# Changing a nanobody one residue at a time against a DUF559 protein

The target was a DUF559 domain-containing protein from Pseudomonadota.

Target sequence: MITGSRETIKRARQLRSEMSVPERLLWQHLRKRPGGFKFRRQHPAGIYVLDFYCARLRLAVEVDGWAHDSVKTIARDRQRSAFLRSQGIATTRIPAKAVLDSVEAVMVRLADICEARADGLLSR

Starting nanobody, numbered sequentially rather than by an antibody scheme: EVQLVESGGGLVQAGGSLRLSCVASGITISSRAMAWYRQPPGNERDWVATIAYDLIDYADSVKGRFTVSRDNAKNTLYLQMNSLEPEDTATYYCWDITSKIWGQGTLVTVSS

Folding the sequences together gives this model.
Amino acid sequence: MITGSRETIKRARQLRSEMSVPERLLWQHLRKRPGGFKFRRQHPAGIYVLDFYCARLRLAVEVDGWAHDSVKTIARDRQRSAFLRSQGIATTRIPAKAVLDSVEAVMVRLADICEARADGLLSR
Amino acid sequence: EVQLVESGGGLVQAGGSLRLSCVASGITISSRAMAWYRQPPGNERDWVATIAYDLIDYADSVKGRFTVSRDNAKNTLYLQMNSLEPEDTATYYCWDITSKIWGQGTLVTVSS
């Protein structure tokens, strides 16, 4: 199971206490192990902290905030995705607004993604 | 009422390319987890690729050679197959993961 440096682990613990409203709302559903899949919140992975991570699926679920987008932010997101791919970790990004609008719709979307990921992993 | 119709198969020489299409009716492809599978002659169906929202995943044997995509306006799923090898010979099926509906398949034959 992928993990992070001591600094990243410490930061992950801090971020768990500072989760945004959409992250907290999504966590309320993810912690119930939808489809039998266990998710962890604010999971350290290398130098990064993943919003939610399912080790069995090697799947990261990221809540995409409404913070100001910039070229630096986009470049860091691509670098983060490239690192996770190199570690065999798939990622999916959920807009924060989508969670706030309907967490139930987001959970349907995530169930489809989890099933698709599970099917691919089992077929390898 | 859900129908998936594959097309674009045919005979191609090794090293060649083909693009397969899967036209959907009764569902909206952009809101579904879809996959491509293939069945080599005399064998079981093997997973090839998945597209589910922003998740795209490939079997190791096709990674780098095949690309899955979709055109939401045409409600169509594509599989671009490059650098084809004889072991890619199979009937290719698209699959709606949610409804568990298969298409009828399109045959791809890769000759050496």

All structures and effects on binding described here were computed predictions, not measurements.

## Mutant 1: position 53

Changing Y to Q at position 53, in CDR2, gave a mutant expected to be a much weaker binder than its parent, the starting nanobody. The tyrosine had rested against the target's R109 and I113, and with glutamine there was no reliable bound arrangement. A broad ring can cover both an isoleucine and the hydrocarbon stem of an arginine, which a thin, polar side chain probably could not do.

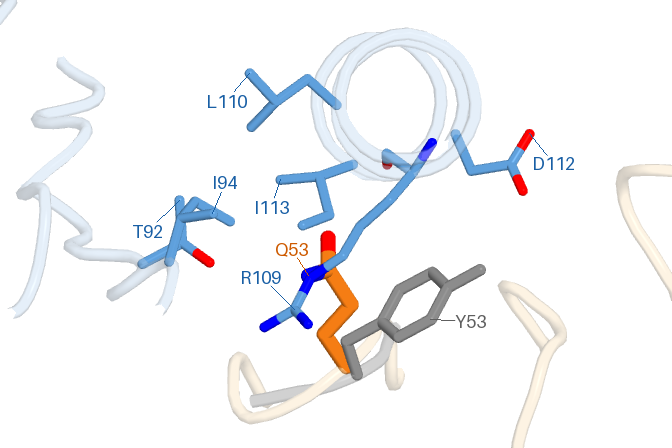
Y to Q at binder position 53, overlaid on the parent's pose near target R109, D112 and I113, with the old side chain gray, the new one orange and target residues blue. Here and below, any dashes link polar atoms that lie close in one sampled model; a bond that most other predictions lack is treated as absent in the text.

## Mutant 2: position 33

With A changed to I at position 33, in CDR1, the nanobody was expected to be a weaker binder. Both side chains touched the target's D112, but two contacts disappeared elsewhere: binder W47 with target R124, and binder I97 with target A116. The extra bulk may have nudged the nanobody out of place.

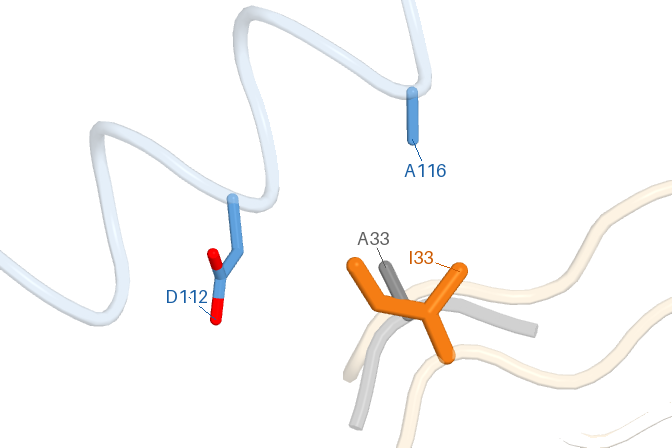
A to I at binder position 33, with target D112 and A116.

## Mutant 3: position 57

A change from D to E at position 57, in CDR2, was expected to make a stronger binder. The aspartate had formed salt bridges with the target's R117 and R124. Glutamate kept both and also lay against R117. Elsewhere, the binder's framework residue Y37 gained a hydrogen bond to target D119, while binder Y58 lost its backbone hydrogen bond to R124.

Glutamate carries the same charge one carbon farther out, which plausibly let it meet R117 more comfortably. This mutant became the parent.

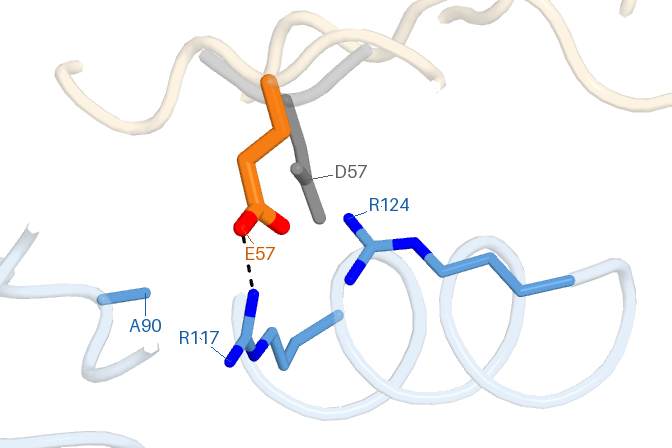
D to E at binder position 57, with target A90, R117 and R124.

## Mutant 4: position 52

Replacing A with L at position 52, in CDR2, left a mutant expected to be a far weaker binder. The alanine had only grazed the target's I113 and A116, and the leucine version could not be placed on the target with confidence. A light contact does not always mean spare room: this gap may have fitted little more than a methyl group.

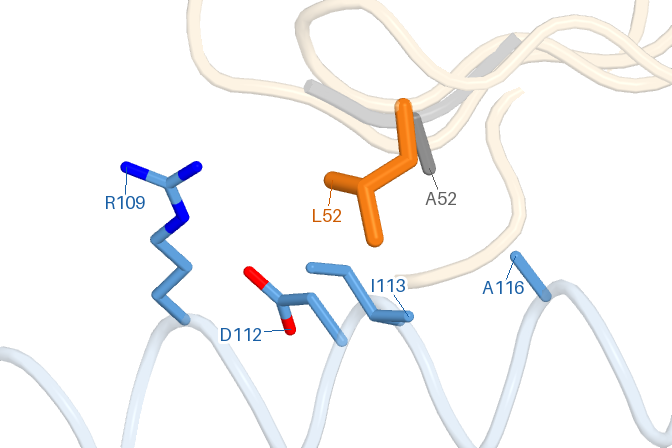
A to L at binder position 52, overlaid on the parent's pose near target I113 and A116.

## Mutant 5: position 54

The mutant with D changed to Q at position 54, in CDR2, was expected to be a much weaker binder. In the parent, this aspartate touched and hydrogen-bonded to the target's T92, made another hydrogen bond to the backbone of R93, and formed a salt bridge with R109. No dependable complex emerged with glutamine. It is both longer and uncharged, and either difference could have upset that network.

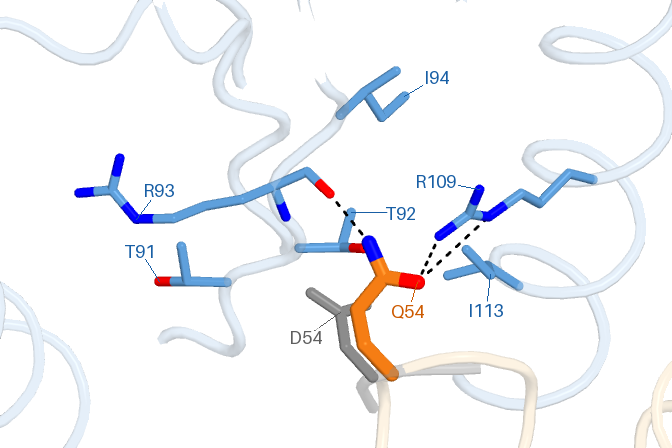
D to Q at binder position 54, with target T92, R93 and R109.

## Mutant 6: position 54

Changing D to N at position 54 also produced what was expected to be a far weaker binder. No convincing pose remained in place of the aspartate's links to target T92, R93 and R109. Asparagine is almost the same size, so this comparison pointed to the carboxylate itself. An amide loses the charge and swaps one hydrogen-bond acceptor for a donor.

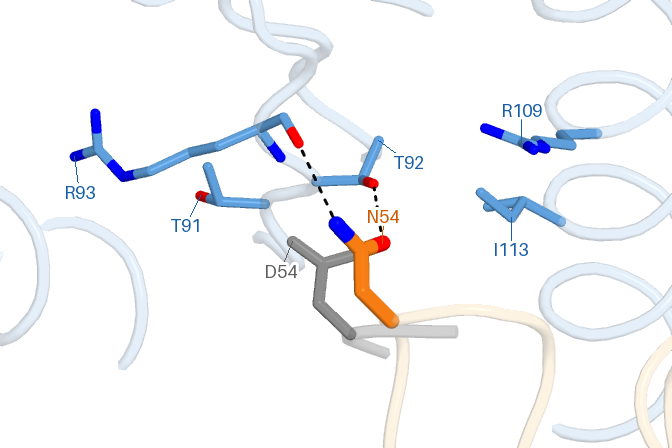
D to N at binder position 54, with target T92, R93 and R109.

## Mutant 7: position 53

With Y changed to S at position 53, a much weaker binder was expected. In this parent the ring lay across the target's R109, D112 and I113, whereas the serine mutant had no trustworthy placement. Serine kept a hydroxyl, but it presumably offered too little reach or surface to replace the ring.

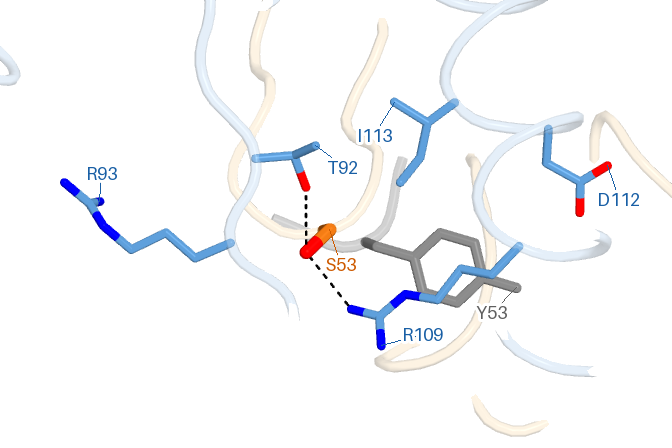
Y to S at binder position 53, with target R109, D112 and I113.

## Mutant 8: position 52

The change from A to E at position 52 was expected to yield a far weaker binder. Alanine had brushed target I113 and A116, and with glutamate the pose became uncertain. A charge is costly to bury beside nonpolar residues, but since leucine had fared just as poorly, size was the simpler shared explanation.

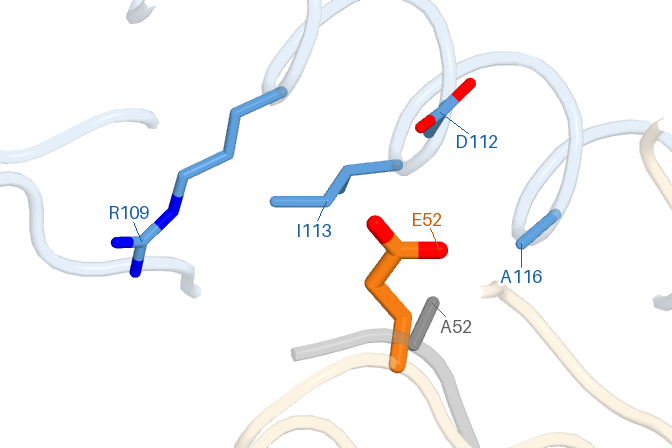
A to E at binder position 52, overlaid on the parent's pose near target D112, I113 and A116.

## Mutant 9: position 54

Swapping D for V at position 54 gave a nanobody expected to be a much weaker binder, and it had no reliable pose. Valine's side chain can form neither the hydrogen bonds to target T92 and R93 nor the salt bridge to R109. Like both amides, it lacked the negative charge this site seemed to need.

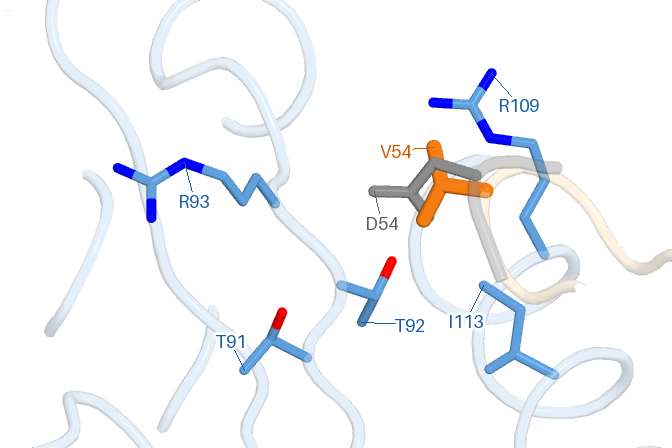
D to V at binder position 54, with target T92, R93 and R109.

## Mutant 10: position 53

A far weaker binder was expected from changing Y to T at position 53. The tyrosine's contacts with target R109, D112 and I113 gave way to an uncertain complex. Threonine has one more methyl group than serine, but that apparently came nowhere near replacing an aromatic face.

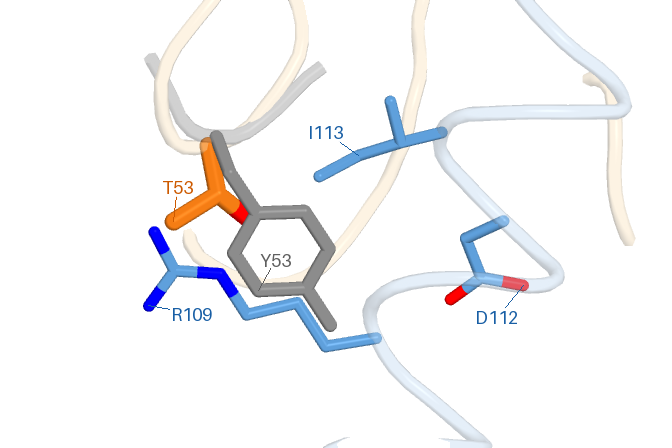
Y to T at binder position 53, overlaid on the parent's pose near target R109, D112 and I113.

## Mutant 11: position 95

After W was changed to Y at position 95, in CDR3, the mutant was expected to be about as strong a binder as the parent. Both rings made only glancing contact with the target's D119, so there seemed to be little to gain or lose. The parent kept its tryptophan.

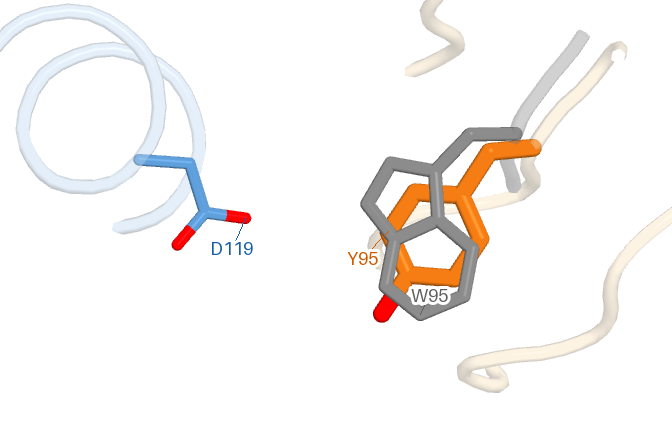
W to Y at binder position 95, with target D119.

## Mutant 12: position 53

Changing Y to H at position 53 resulted in a mutant expected to be a much weaker binder. Histidine still lay against target R109 and I113, and it hydrogen-bonded to D112 where tyrosine had simply pressed against it. Those contacts alone did not explain so large a drop. Together with glutamine, serine and threonine, the result suggested that the site needed tyrosine's larger, more hydrophobic ring.

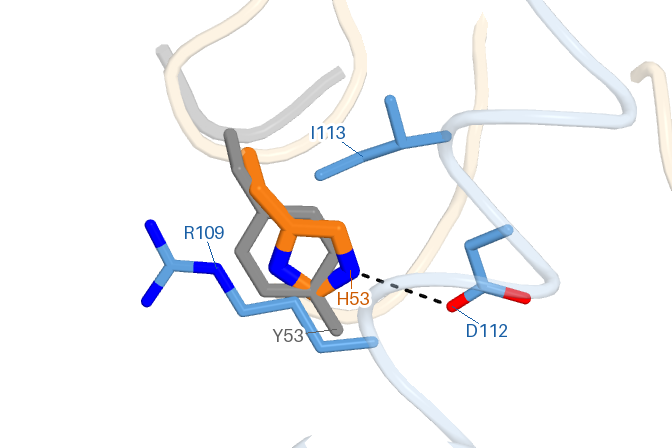
Y to H at binder position 53, with target R109, D112 and I113.

## Mutant 13: position 55

With L changed to V at position 55, in CDR2, the nanobody was expected to be a far weaker binder. Leucine had spanned the target's I113 and R117. Valine kept I113 and touched T92, but no longer reached R117. Both residues are hydrophobic, so the likely problem was valine's shorter shape, which branches close to the backbone.

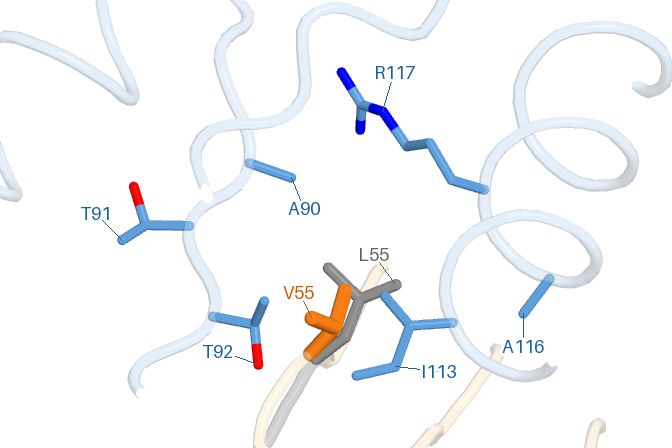
L to V at binder position 55, with target T92, I113 and R117.

## Mutant 14: position 33

The mutant carrying S in place of A at position 33 was expected to be a weaker binder. In this parent, alanine only skimmed target D112 and A116, while serine made a hydrogen bond to the backbone of D112. A new hydrogen bond need not help, because a polar group must give up water to form it. With isoleucine also disfavored, the spot seemed to prefer something both small and nonpolar.

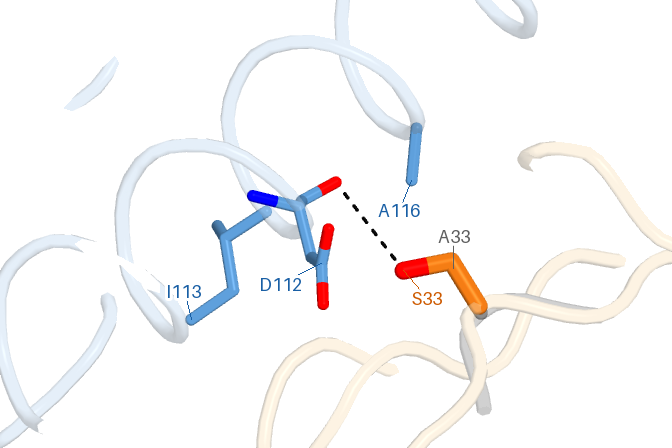
A to S at binder position 33, with target D112 and A116.

## Mutant 15: position 98

Changing T to L at position 98, in CDR3, gave a mutant expected to be a stronger binder. Threonine and leucine each made only marginal contact with the target's D112 and E115, so the contacts did not account for the gain. An indirect effect on the loop's shape was one possibility. This mutant, which also carried E57, became the parent.

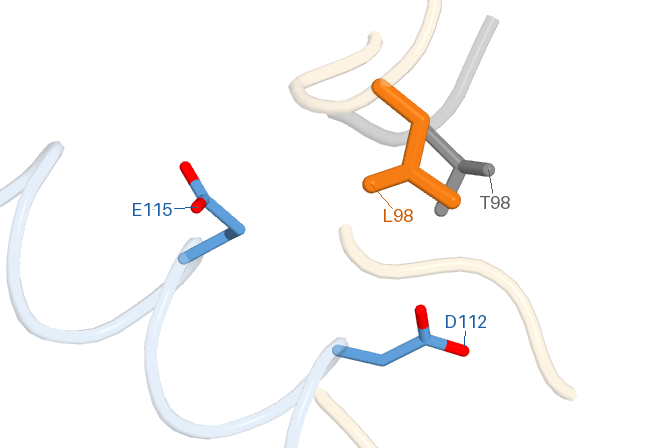
T to L at binder position 98, with target D112 and E115.

## Mutant 16: position 95

A change from W to K at position 95 was expected to leave binding strength about the same. In the new parent the tryptophan hydrogen-bonded to target D119, and lysine replaced that bond with a salt bridge. The charge pairing may have just offset the loss of the ring, or the position may have mattered little, as the tyrosine result had suggested. The change was not kept.

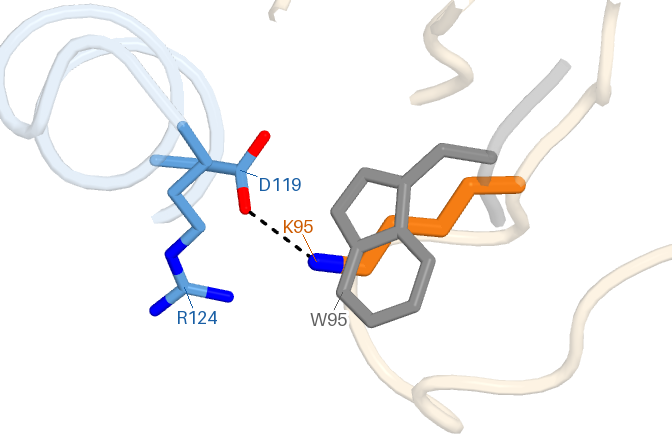
W to K at binder position 95, with target D119 and R124.

## Mutant 17: position 55

Replacing L with W at position 55 was expected to make a much weaker binder. Tryptophan kept leucine's contacts with target I113 and R117, added A90, T92 and A116, and hydrogen-bonded to the backbone of T91.

The costs appeared elsewhere. Binder Y53 came off target I113, binder D54 lost its hydrogen bond to T92, and binder W47 left S123. The binder's K63 also ended up near the target's R85, putting two positive charges together. The large ring seemed to have won its own contacts by shifting the rest of the interface.

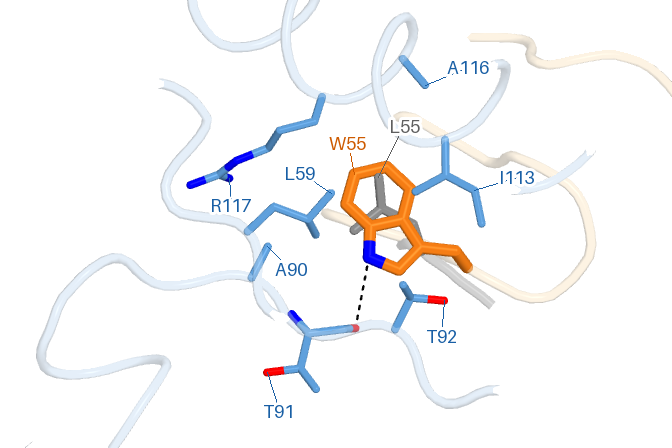
L to W at binder position 55, with target A90, T91, T92, I113, A116 and R117.

## Mutant 18: position 57

With E changed to T at position 57, the mutant was expected to be a far weaker binder. In this parent, glutamate lay along target R117 and formed a salt bridge with it. Short, neutral threonine lost that bridge and only brushed A90 and R117. Across aspartate, glutamate and threonine, negative charge appeared to be the main requirement, with extra reach a further benefit.

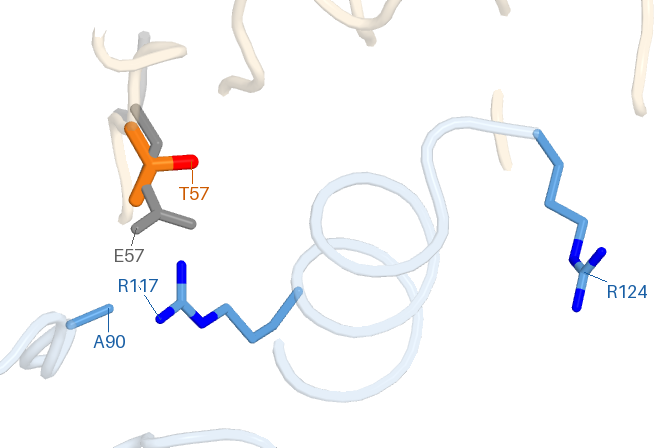
E to T at binder position 57, with target A90, R117 and R124.

## Mutant 19: position 55

Changing L to F at position 55 gave a nanobody expected to be neither a clearly stronger nor a clearly weaker binder. Phenylalanine kept target I113 and R117 and added A90, but binder Y53 lost I113 and binder D54 lost both its hydrogen bond and its packing with T92. The gains and losses may have cancelled, with less disruption than tryptophan had caused. Leucine stayed in the parent.

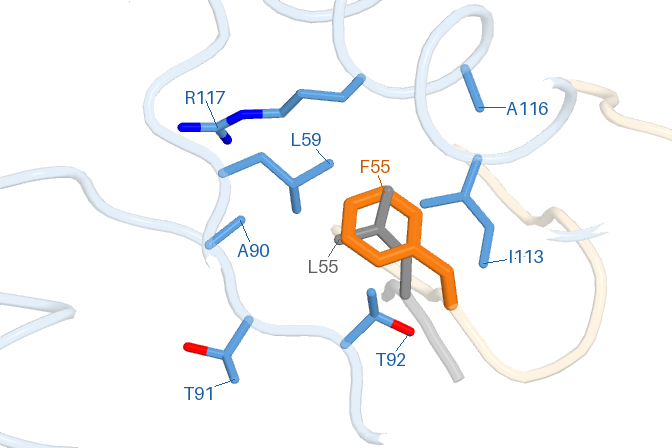
L to F at binder position 55, with target A90, T92, I113 and R117.

## What the predictions favored

The best design carried two changes, D to E at position 57 and T to L at position 98. It had a confidently modelled interface and was expected to be a much stronger binder than the starting nanobody.

Final sequence: EVQLVESGGGLVQAGGSLRLSCVASGITISSRAMAWYRQPPGNERDWVATIAYDLIEYADSVKGRFTVSRDNAKNTLYLQMNSLEPEDTATYYCWDILSKIWGQGTLVTVSS

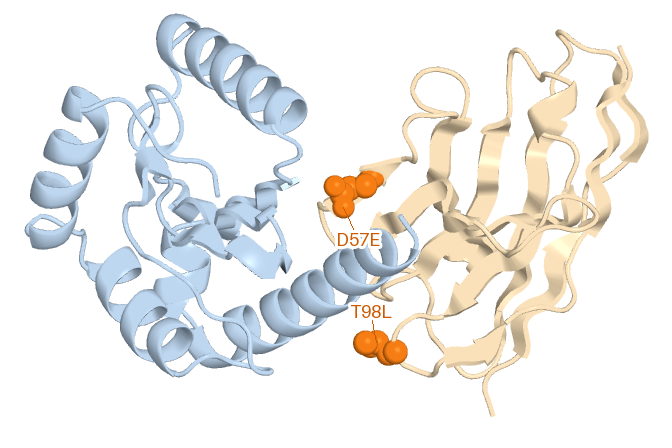
The whole final complex, with the target pale blue, the binder pale orange and the side chains that differ from the start shown as orange spheres.

The modelled interface ran mainly along the target's helical residues from R109 to S123, plus the strand at T92 and R93. CDR2 was especially sensitive to change. The predictions favored tyrosine at binder position 53 to cover target R109, D112 and I113, and aspartate at 54 to link T92, R93 and R109. Position 55 needed a medium-sized hydrophobic side chain, leucine or phenylalanine, across I113 and R117. Position 57 needed an acid facing R117, preferably glutamate.

Alanine was favored at binder positions 33 and 52. In CDR3, position 95 accepted tryptophan, tyrosine or lysine beside target D119, and leucine was preferred to threonine at 98 for reasons that stayed unclear. Binder Y37, W47, T50 and I97 supplied further contacts between target E115 and R124, but their preferences were not tested.

The predictions argued against removing the charge at binder position 54 or 57, shrinking the ring at 53, adding bulk or polarity at 33 or 52, and going as small as valine or as large as tryptophan at 55. They favored side chains that fitted without disturbing their neighbors over those that merely added contacts.